# Side-chain replacements in an antibody Fv against PilZ

Target, the pilus assembly protein PilZ from Methylobacterium iners (possibly one domain of it): MDANLRKFPRQNAFKIGVIRIDNCSPDIECLIWDDSEAGARIEPIGEDAVPDEFELFLDDLQARRSCRVIWRQGRKIGVVFTV

Starting antibody Fv, heavy and light chains: VH: DVQLQESGPSLVKPSQTLSLTCSVTGDTSKGIIWSWIRKFPGNRLEYMGYVFKTGKTYYNPSLKSRISITRDTSKNQYYLDLNSVTTEDTATYYCANFPLEYWGQGTLVTVSA VL: DIVLTQSPATLSVTPGNSVSLSCRASQSVGEDLHWYQQKSHESPRLLIKAASILESGIPSRFSGSGSGTDFTLSINSVETEDFGMYFCQQSDLYSVTFGGGTKLEIK

The two are predicted to dock like this:
Amino acid sequence: MDANLRKFPRQNAFKIGVIRIDNCSPDIECLIWDDSEAGARIEPIGEDAVPDEFELFLDDLQARRSCRVIWRQGRKIGVVFTV
Amino acid sequence: DVQLQESGPSLVKPSQTLSLTCSVTGDTSKGIIWSWIRKFPGNRLEYMGYVFKTGKTYYNPSLKSRISITRDTSKNQYYLDLNSVTTEDTATYYCANFPLEYWGQGTLVTVSA
Amino acid sequence: DIVLTQSPATLSVTPGNSVSLSCRASQSVGEDLHWYQQKSHESPRLLIKAASILESGIPSRFSGSGSGTDFTLSINSVETEDFGMYFCQQSDLYSVTFGGGTKLEIK
């Protein structure tokens, strides 16, 4: 994880992502606060619990990354991309 | 860059609905969540709520029964309705993006009989 | 809700002196604490994001520090243009709160 997880890397806006837990669970929308090639800092939209491992869809749902949670603070979740 | 401008009445009578419009121009492709904030006399700021471009909303629990935030995506306009106002709702109202990087100039709304 | 407590409420300073403004959070916000300046008749202006990152265009005499619950905004050698209100702010999707503000005024 690099310094991007501890600072706000863009001037403006952040992105909507989608968390997929498995093929049987509903997708969870999230706000991507910031991201890098190695990971992301996200916040789920709504009250659904987010497990320690999941797929994250980003870049207008054009990219899919396998994720593992490395920290949680309040509603914000830091993940690394695992492939 | 994004530019925001509030518009609406500057005087509202008690018990009426305060209605404001936020018009967003410039690079709107980066904005997905739009906020309303107010500043009371005495310099206290209160976050009122937001609306997603998709229409999902969040409202400050202290206002939840009185507030409605809506949008018209074709016009890039975002609307605040605050029902049943009292003199305690007198404030300068701002629209902004989330997370509060770009703010409108603000509009003073006075609630008075 | 996360309560942000700013102190002092008013700070009187002679231009040229340095000052520090405090913001304390009721629970940890990590580094997600932001500082705004608001001068009379203007909208708030973002100064410092994520506790310590200076926003583009803000003079280098402004700096921020802290993490968790205790945060400081420092102004080295205050200039007359710096007088006004200062607010700290934290947010996630369901909690957006401001501190009560510190008024910086000429002594």

Numbering runs sequentially along each chain and follows no antibody scheme. All structures and outcomes here are model predictions, plausible but unverified by experiment.

The site lies mostly on strands. The target's F14, I16, L31, W33 and loop residue I45 form a hydrophobic surface, met by heavy-chain I32, I33, F52, F98 and P99 and light-chain L93. Charged groups lie around it: light-chain D32 forms salt bridges with target R41 and K76, and heavy-chain K56 pairs with target E29. Each round tries a replacement on the running best, initially the starting design.

## Round 1: light-chain A50→R

Mutant: A50→R; predicted classification: affinity-reducing. This CDR-L2 alanine has no stable contact with the target. Arginine reaches target Q11 and N12, but also brings positive charge close to target R41. The pose shifts, gaining some contacts while heavy-chain I32 loses target K15 and light-chain D92 loses target E43. Repulsion and added bulk may outweigh the gains, and alanine stays.

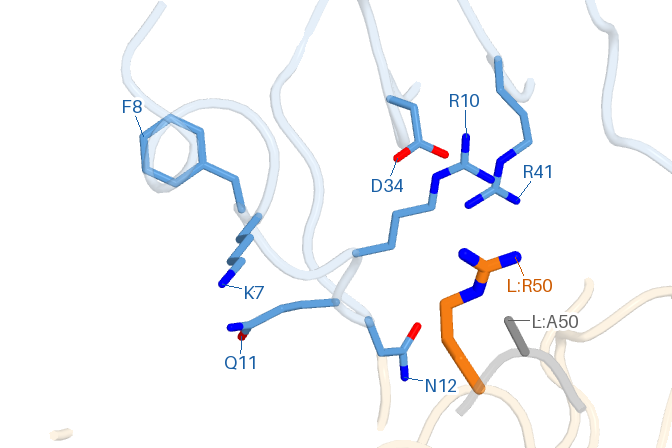
Light-chain A50→R, with the old side chain in gray, the new one in orange, and target residues including Q11, N12 and R41 in blue. In every panel, a dashed line is a polar contact in that particular model; the text counts only contacts that most of the models share.

## Round 2: light-chain D92→F

Against the target, the D92→F form is predicted to perform worse than the running best. The CDR-L3 aspartate rests against target E43 and R75, despite sharing E43's charge. Phenylalanine removes that repulsion, but the antibody adopts a different pose, with F92 lying against target R64 and making a backbone hydrogen bond to it. The ring probably suits the original charged surroundings poorly, so D92 is kept.

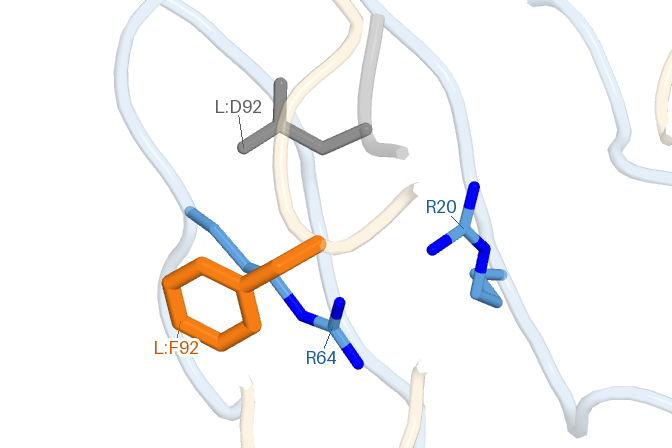
Light-chain D92→F near target R20 and R64, with the old binder overlaid on the new pose.

## Round 3: light-chain G30→D

Checked in silico, G30→D looks like a major downgrade. The CDR-L1 glycine only grazes target Q73, and with aspartate the model cannot place the antibody reliably. That leaves no contacts to interpret, though the loop may need glycine's small size or backbone freedom.

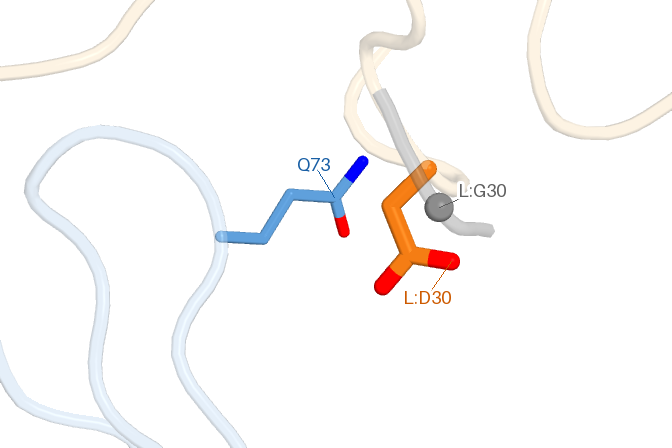
Light-chain G30→D beside target Q73.

## Round 4: heavy-chain E101→M

When E101→M is introduced into the running best, predicted binding weakens. This CDR-H3 glutamate just brushes target N12, and methionine makes no lasting contact. The pose shifts: heavy-chain F52 and F98 gain contacts, but heavy-chain I32 loses target F14 and K15, and light-chain D92 loses target E43. The glutamate may help position the loops indirectly, and it stays.

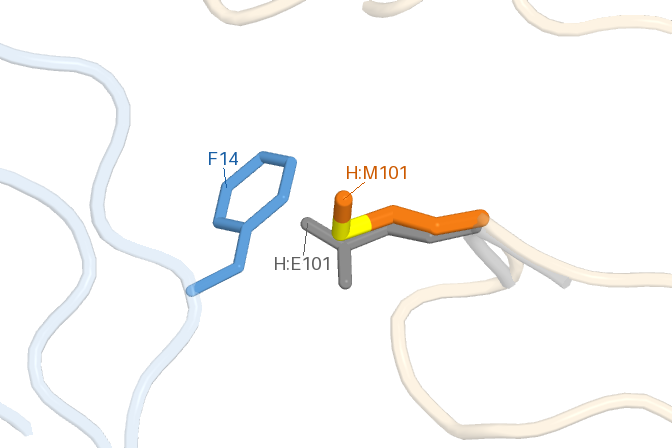
Heavy-chain E101→M with target F14, the old binder overlaid on the new pose.

## Round 5: light-chain Y94→R

Mutant: Y94→R; predicted classification: affinity-enhancing. The CDR-L3 tyrosine hydrogen-bonds to the backbone of target G46 and leans on target R75. Arginine keeps the R75 contact, hydrogen-bonds to the backbone of target I45 instead, and adds a salt bridge with target E47. That ion pair probably more than pays for the like charge near R75. This becomes the running best.

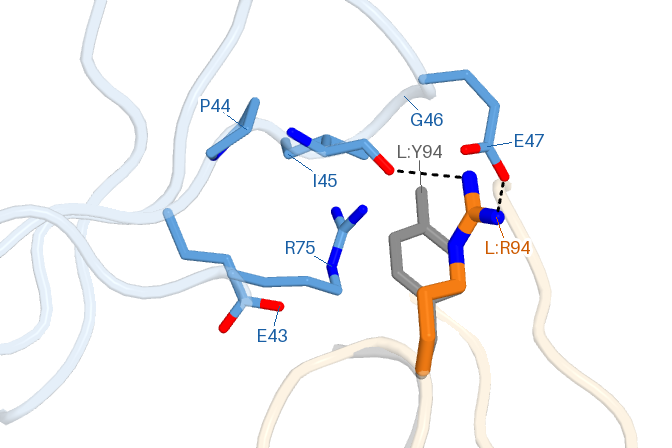
Light-chain Y94→R among target residues including I45, G46, E47 and R75.

## Round 6: light-chain S28→E

The S28→E form is predicted to perform on a par with the running best. In CDR-L1, serine has a backbone hydrogen bond with target Q73, whereas glutamate only skims that residue. The bond apparently contributes little. With nothing gained, serine stays.

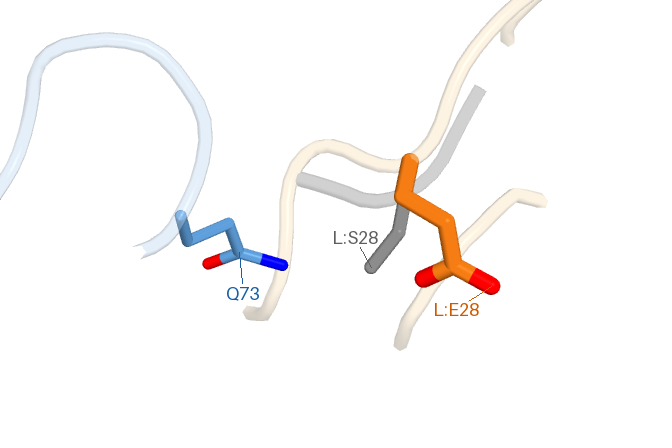
Light-chain S28→E beside target Q73.

## Round 7: heavy-chain F52→L

In silico, F52→L looks like a downgrade. The CDR-H2 phenylalanine sits against target I16 and I45, which leucine hardly reaches. Both side chains are hydrophobic, so the ring's length and broad face are the likely reasons it fits better. F52 is retained.

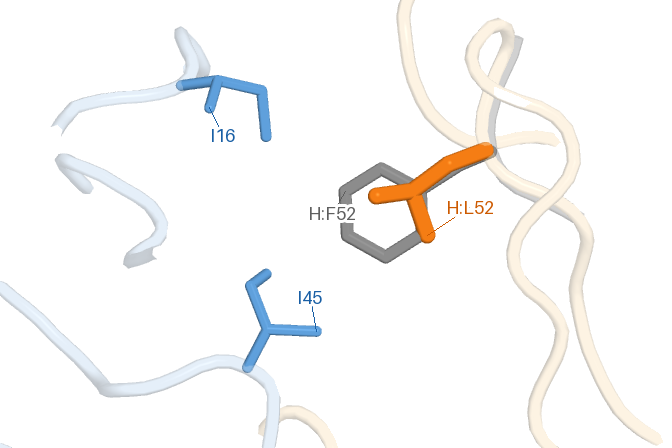
Heavy-chain F52→L with target I16 and I45.

## Round 8: light-chain I53→M

With I53→M in the running best, predicted binding is essentially unchanged. Neither side chain at this CDR-L2 position engages the target consistently. The hydrogen bond between light-chain S28 and target Q73 disappears, again at no evident cost. Isoleucine stays.

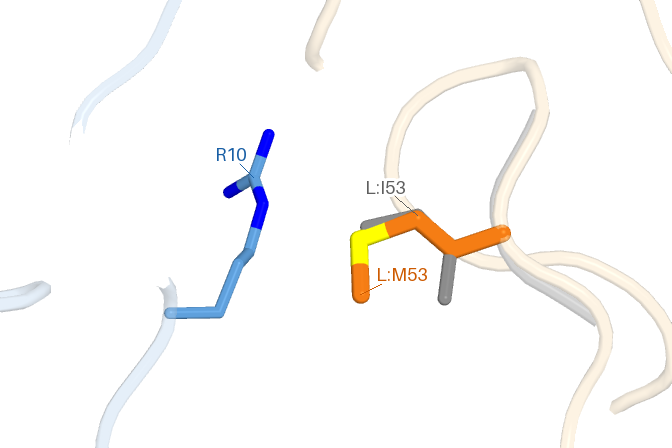
Light-chain I53→M with target R10, the old binder overlaid on the new pose.

## Round 9: heavy-chain E101→P

Mutant: E101→P; predicted classification: strongly affinity-reducing. In the running best this glutamate has no stable target contact, and neither does proline, yet the pose shifts. Direct contacts do not explain the loss. As with methionine, a supporting role of the glutamate may be lost, and proline's rigid backbone could disturb CDR-H3 further.

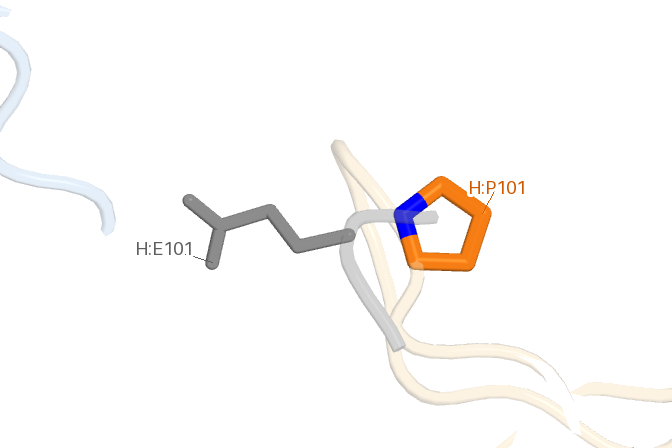
Heavy-chain E101→P, with the old binder overlaid on the new pose and no target residue near enough to draw.

## Round 10: heavy-chain I32→Y

Against the target, the I32→Y form is expected to do worse than the running best. The CDR-H1 isoleucine nestles against target F14 and K15, while tyrosine finds no stable contact. The pose shifts, and although heavy-chain F98 picks up target L31, heavy-chain I33 loses it. Light-chain S28 and D92 also lose their respective contacts with target Q73 and R75. Tyrosine is probably too bulky here, so isoleucine stays.

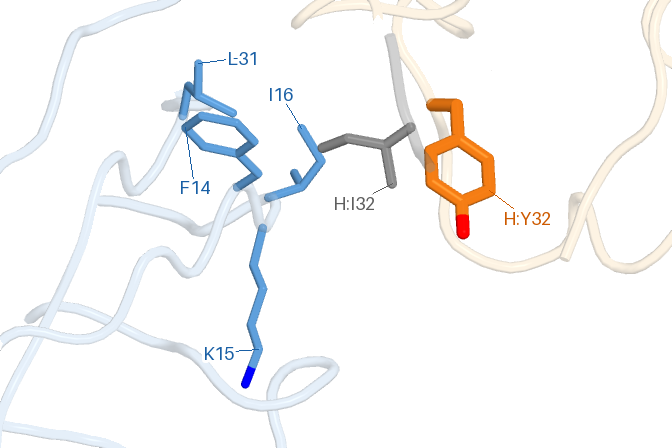
Heavy-chain I32→Y with target F14, K15, I16 and L31.

## Round 11: heavy-chain K30→Y

Checked in silico, K30→Y looks like a wash. Neither lysine nor tyrosine at this CDR-H1 position settles against the target, which may be why trading a charge for a ring matters so little. Lysine is kept.

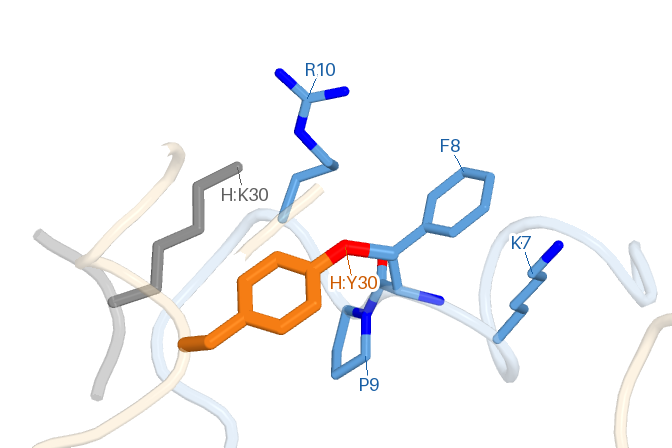
Heavy-chain K30→Y with target K7, F8, P9 and R10, the old binder overlaid on the new pose.

## Round 12: heavy-chain Y102→N

When Y102→N goes into the running best, modelled binding stays about the same. This residue at the end of CDR-H3 makes no persistent target contact in either form. Unlike its neighbor E101, it seems to tolerate change, but the replacement brings no benefit and is dropped.

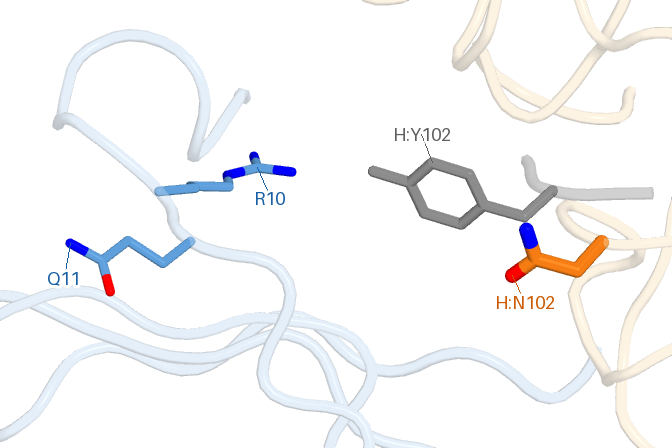
Heavy-chain Y102→N with target R10 and Q11.

## Round 13: light-chain S91→M

Mutant: S91→M; predicted classification: affinity-enhancing. The CDR-L3 serine contributes a backbone hydrogen bond with target K76. Methionine preserves it and also reaches target W33. A flexible, sulfur-containing side chain suits an indole ring, and this added hydrophobic contact probably explains the gain. M91 joins R94 in the running best.

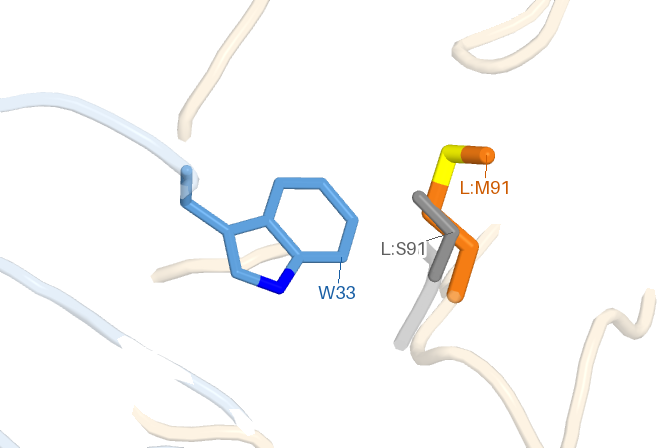
Light-chain S91→M beside target W33.

## Round 14: light-chain L93→R

The L93→R form is predicted to perform far worse than the running best. This CDR-L3 leucine fits against target L31, E43 and I45 and has a backbone hydrogen bond with E43. With arginine, no trustworthy binding arrangement emerges. Although E43 might seem to invite a positive charge, the spot probably needs a compact nonpolar side chain. Leucine stays.

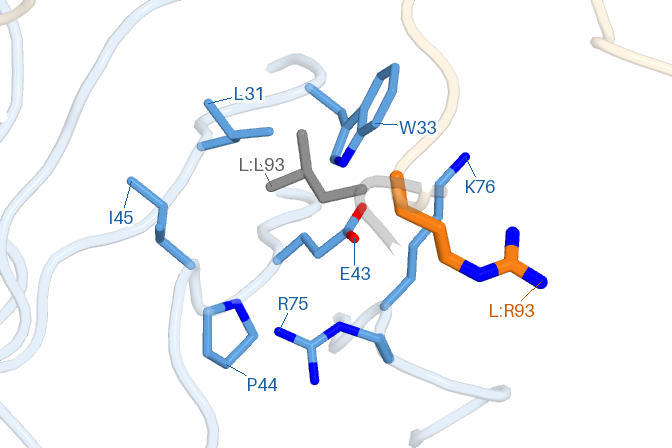
Light-chain L93→R among target residues including L31, W33, E43 and I45.

## Round 15: heavy-chain P99→G

In silico, P99→G comes out about even. The CDR-H3 proline rests on target F14, a contact that almost vanishes with glycine. Meanwhile heavy-chain F98 gains contact with target L31, which may compensate. Proline is retained.

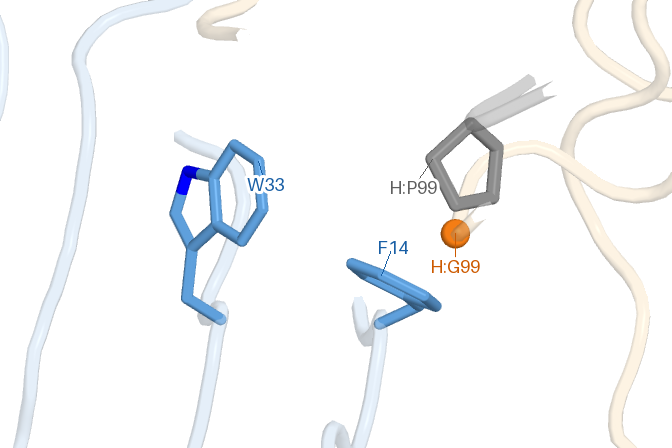
Heavy-chain P99→G with target F14 and W33.

## Round 16: light-chain D32→Y

When D32→Y is introduced, predicted binding is greatly weakened. The CDR-L1 aspartate forms salt bridges with target R41 and K76. Tyrosine hydrogen-bonds to R41 and lies against target W71 and K76, while light-chain S28 loses its bond with target Q73. A neutral ring probably cannot substitute for a negative charge beside these basic residues, so D32 stays.

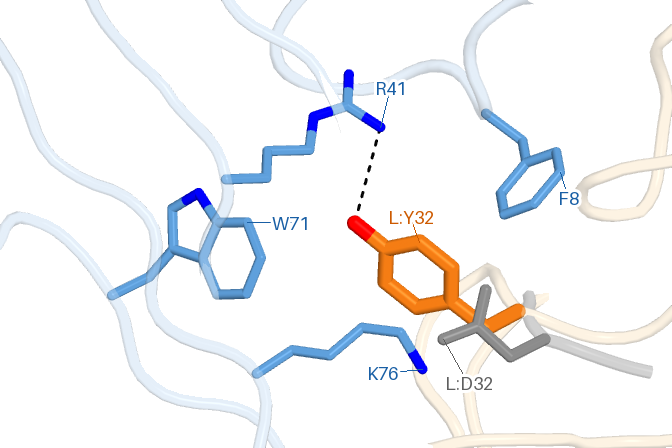
Light-chain D32→Y with target F8, R41, W71 and K76.

## Round 17: heavy-chain E101→G

Mutant: E101→G; predicted classification: affinity-reducing. Neither residue holds a target contact, but elsewhere heavy-chain I33 loses target L31, and light-chain S28 and D92 lose target Q73 and E43, respectively. Methionine, proline and glycine differ widely and all fare worse, suggesting that glutamate itself supports the binding geometry. The contacts do not reveal how.

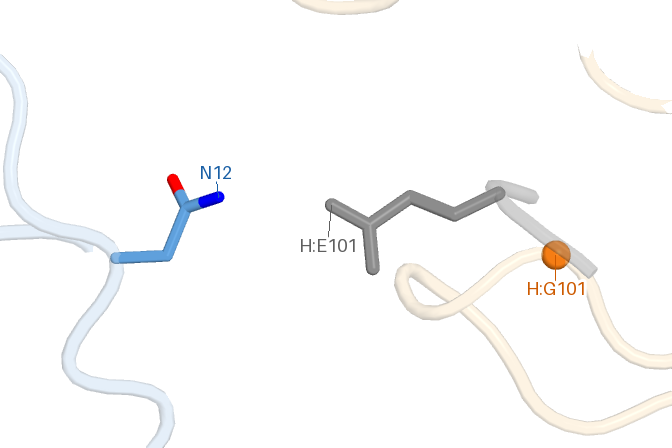
Heavy-chain E101→G with target N12.

## The overall best design

The best design carries light-chain Y94→R and S91→M, with the heavy chain unchanged. It is predicted to bind far better than the starting design, and its interface is modelled with confidence.

Final sequences: VH: DVQLQESGPSLVKPSQTLSLTCSVTGDTSKGIIWSWIRKFPGNRLEYMGYVFKTGKTYYNPSLKSRISITRDTSKNQYYLDLNSVTTEDTATYYCANFPLEYWGQGTLVTVSA VL: DIVLTQSPATLSVTPGNSVSLSCRASQSVGEDLHWYQQKSHESPRLLIKAASILESGIPSRFSGSGSGTDFTLSINSVETEDFGMYFCQQMDLRSVTFGGGTKLEIK

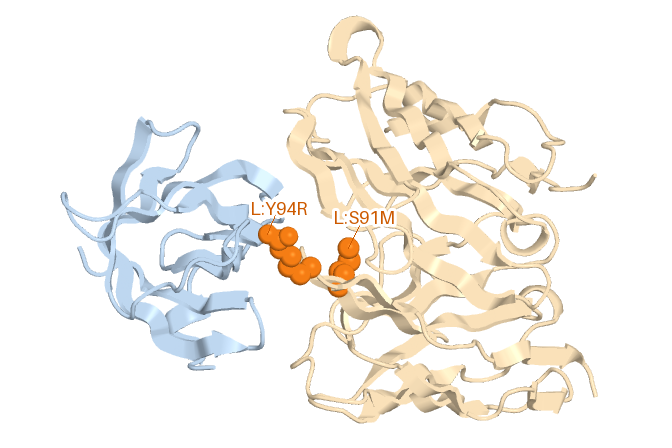
The whole final complex, with the target in pale blue, the binder in pale orange, and the side chains that differ from the start as orange spheres.

## What this target wants from a binder

The predictions favor closely fitted nonpolar side chains over the hydrophobic strands. That means isoleucine at heavy-chain 32 against target F14, K15 and I16, an aromatic ring at heavy-chain 52 across target I16 and I45, and leucine at light-chain 93 against target L31 and I45. Methionine at light-chain 91 joins heavy-chain F98 on target W33. Heavy-chain F98, I33 and K56 all contact the target, but no replacement tests them.

Around that surface, the predictions favor complementary charges: aspartate at light-chain 32 for target R41 and K76, and arginine at light-chain 94 for target E47. They also favor keeping light-chain G30 and heavy-chain E101, despite their minimal contact, and light-chain D92, despite its like-charged neighbor. Light-chain 28 and 53 and heavy-chain 30, 99 and 102 tolerate the replacements tried, without benefit.

The changes to avoid, by these predictions, are large aromatic rings at heavy-chain 32 or light-chain 32 and 92, a smaller side chain at heavy-chain 52, and arginine at light-chain 50 or 93. Both predicted gains come from CDR-L3 side chains that reach a new partner while keeping the surrounding interface in place.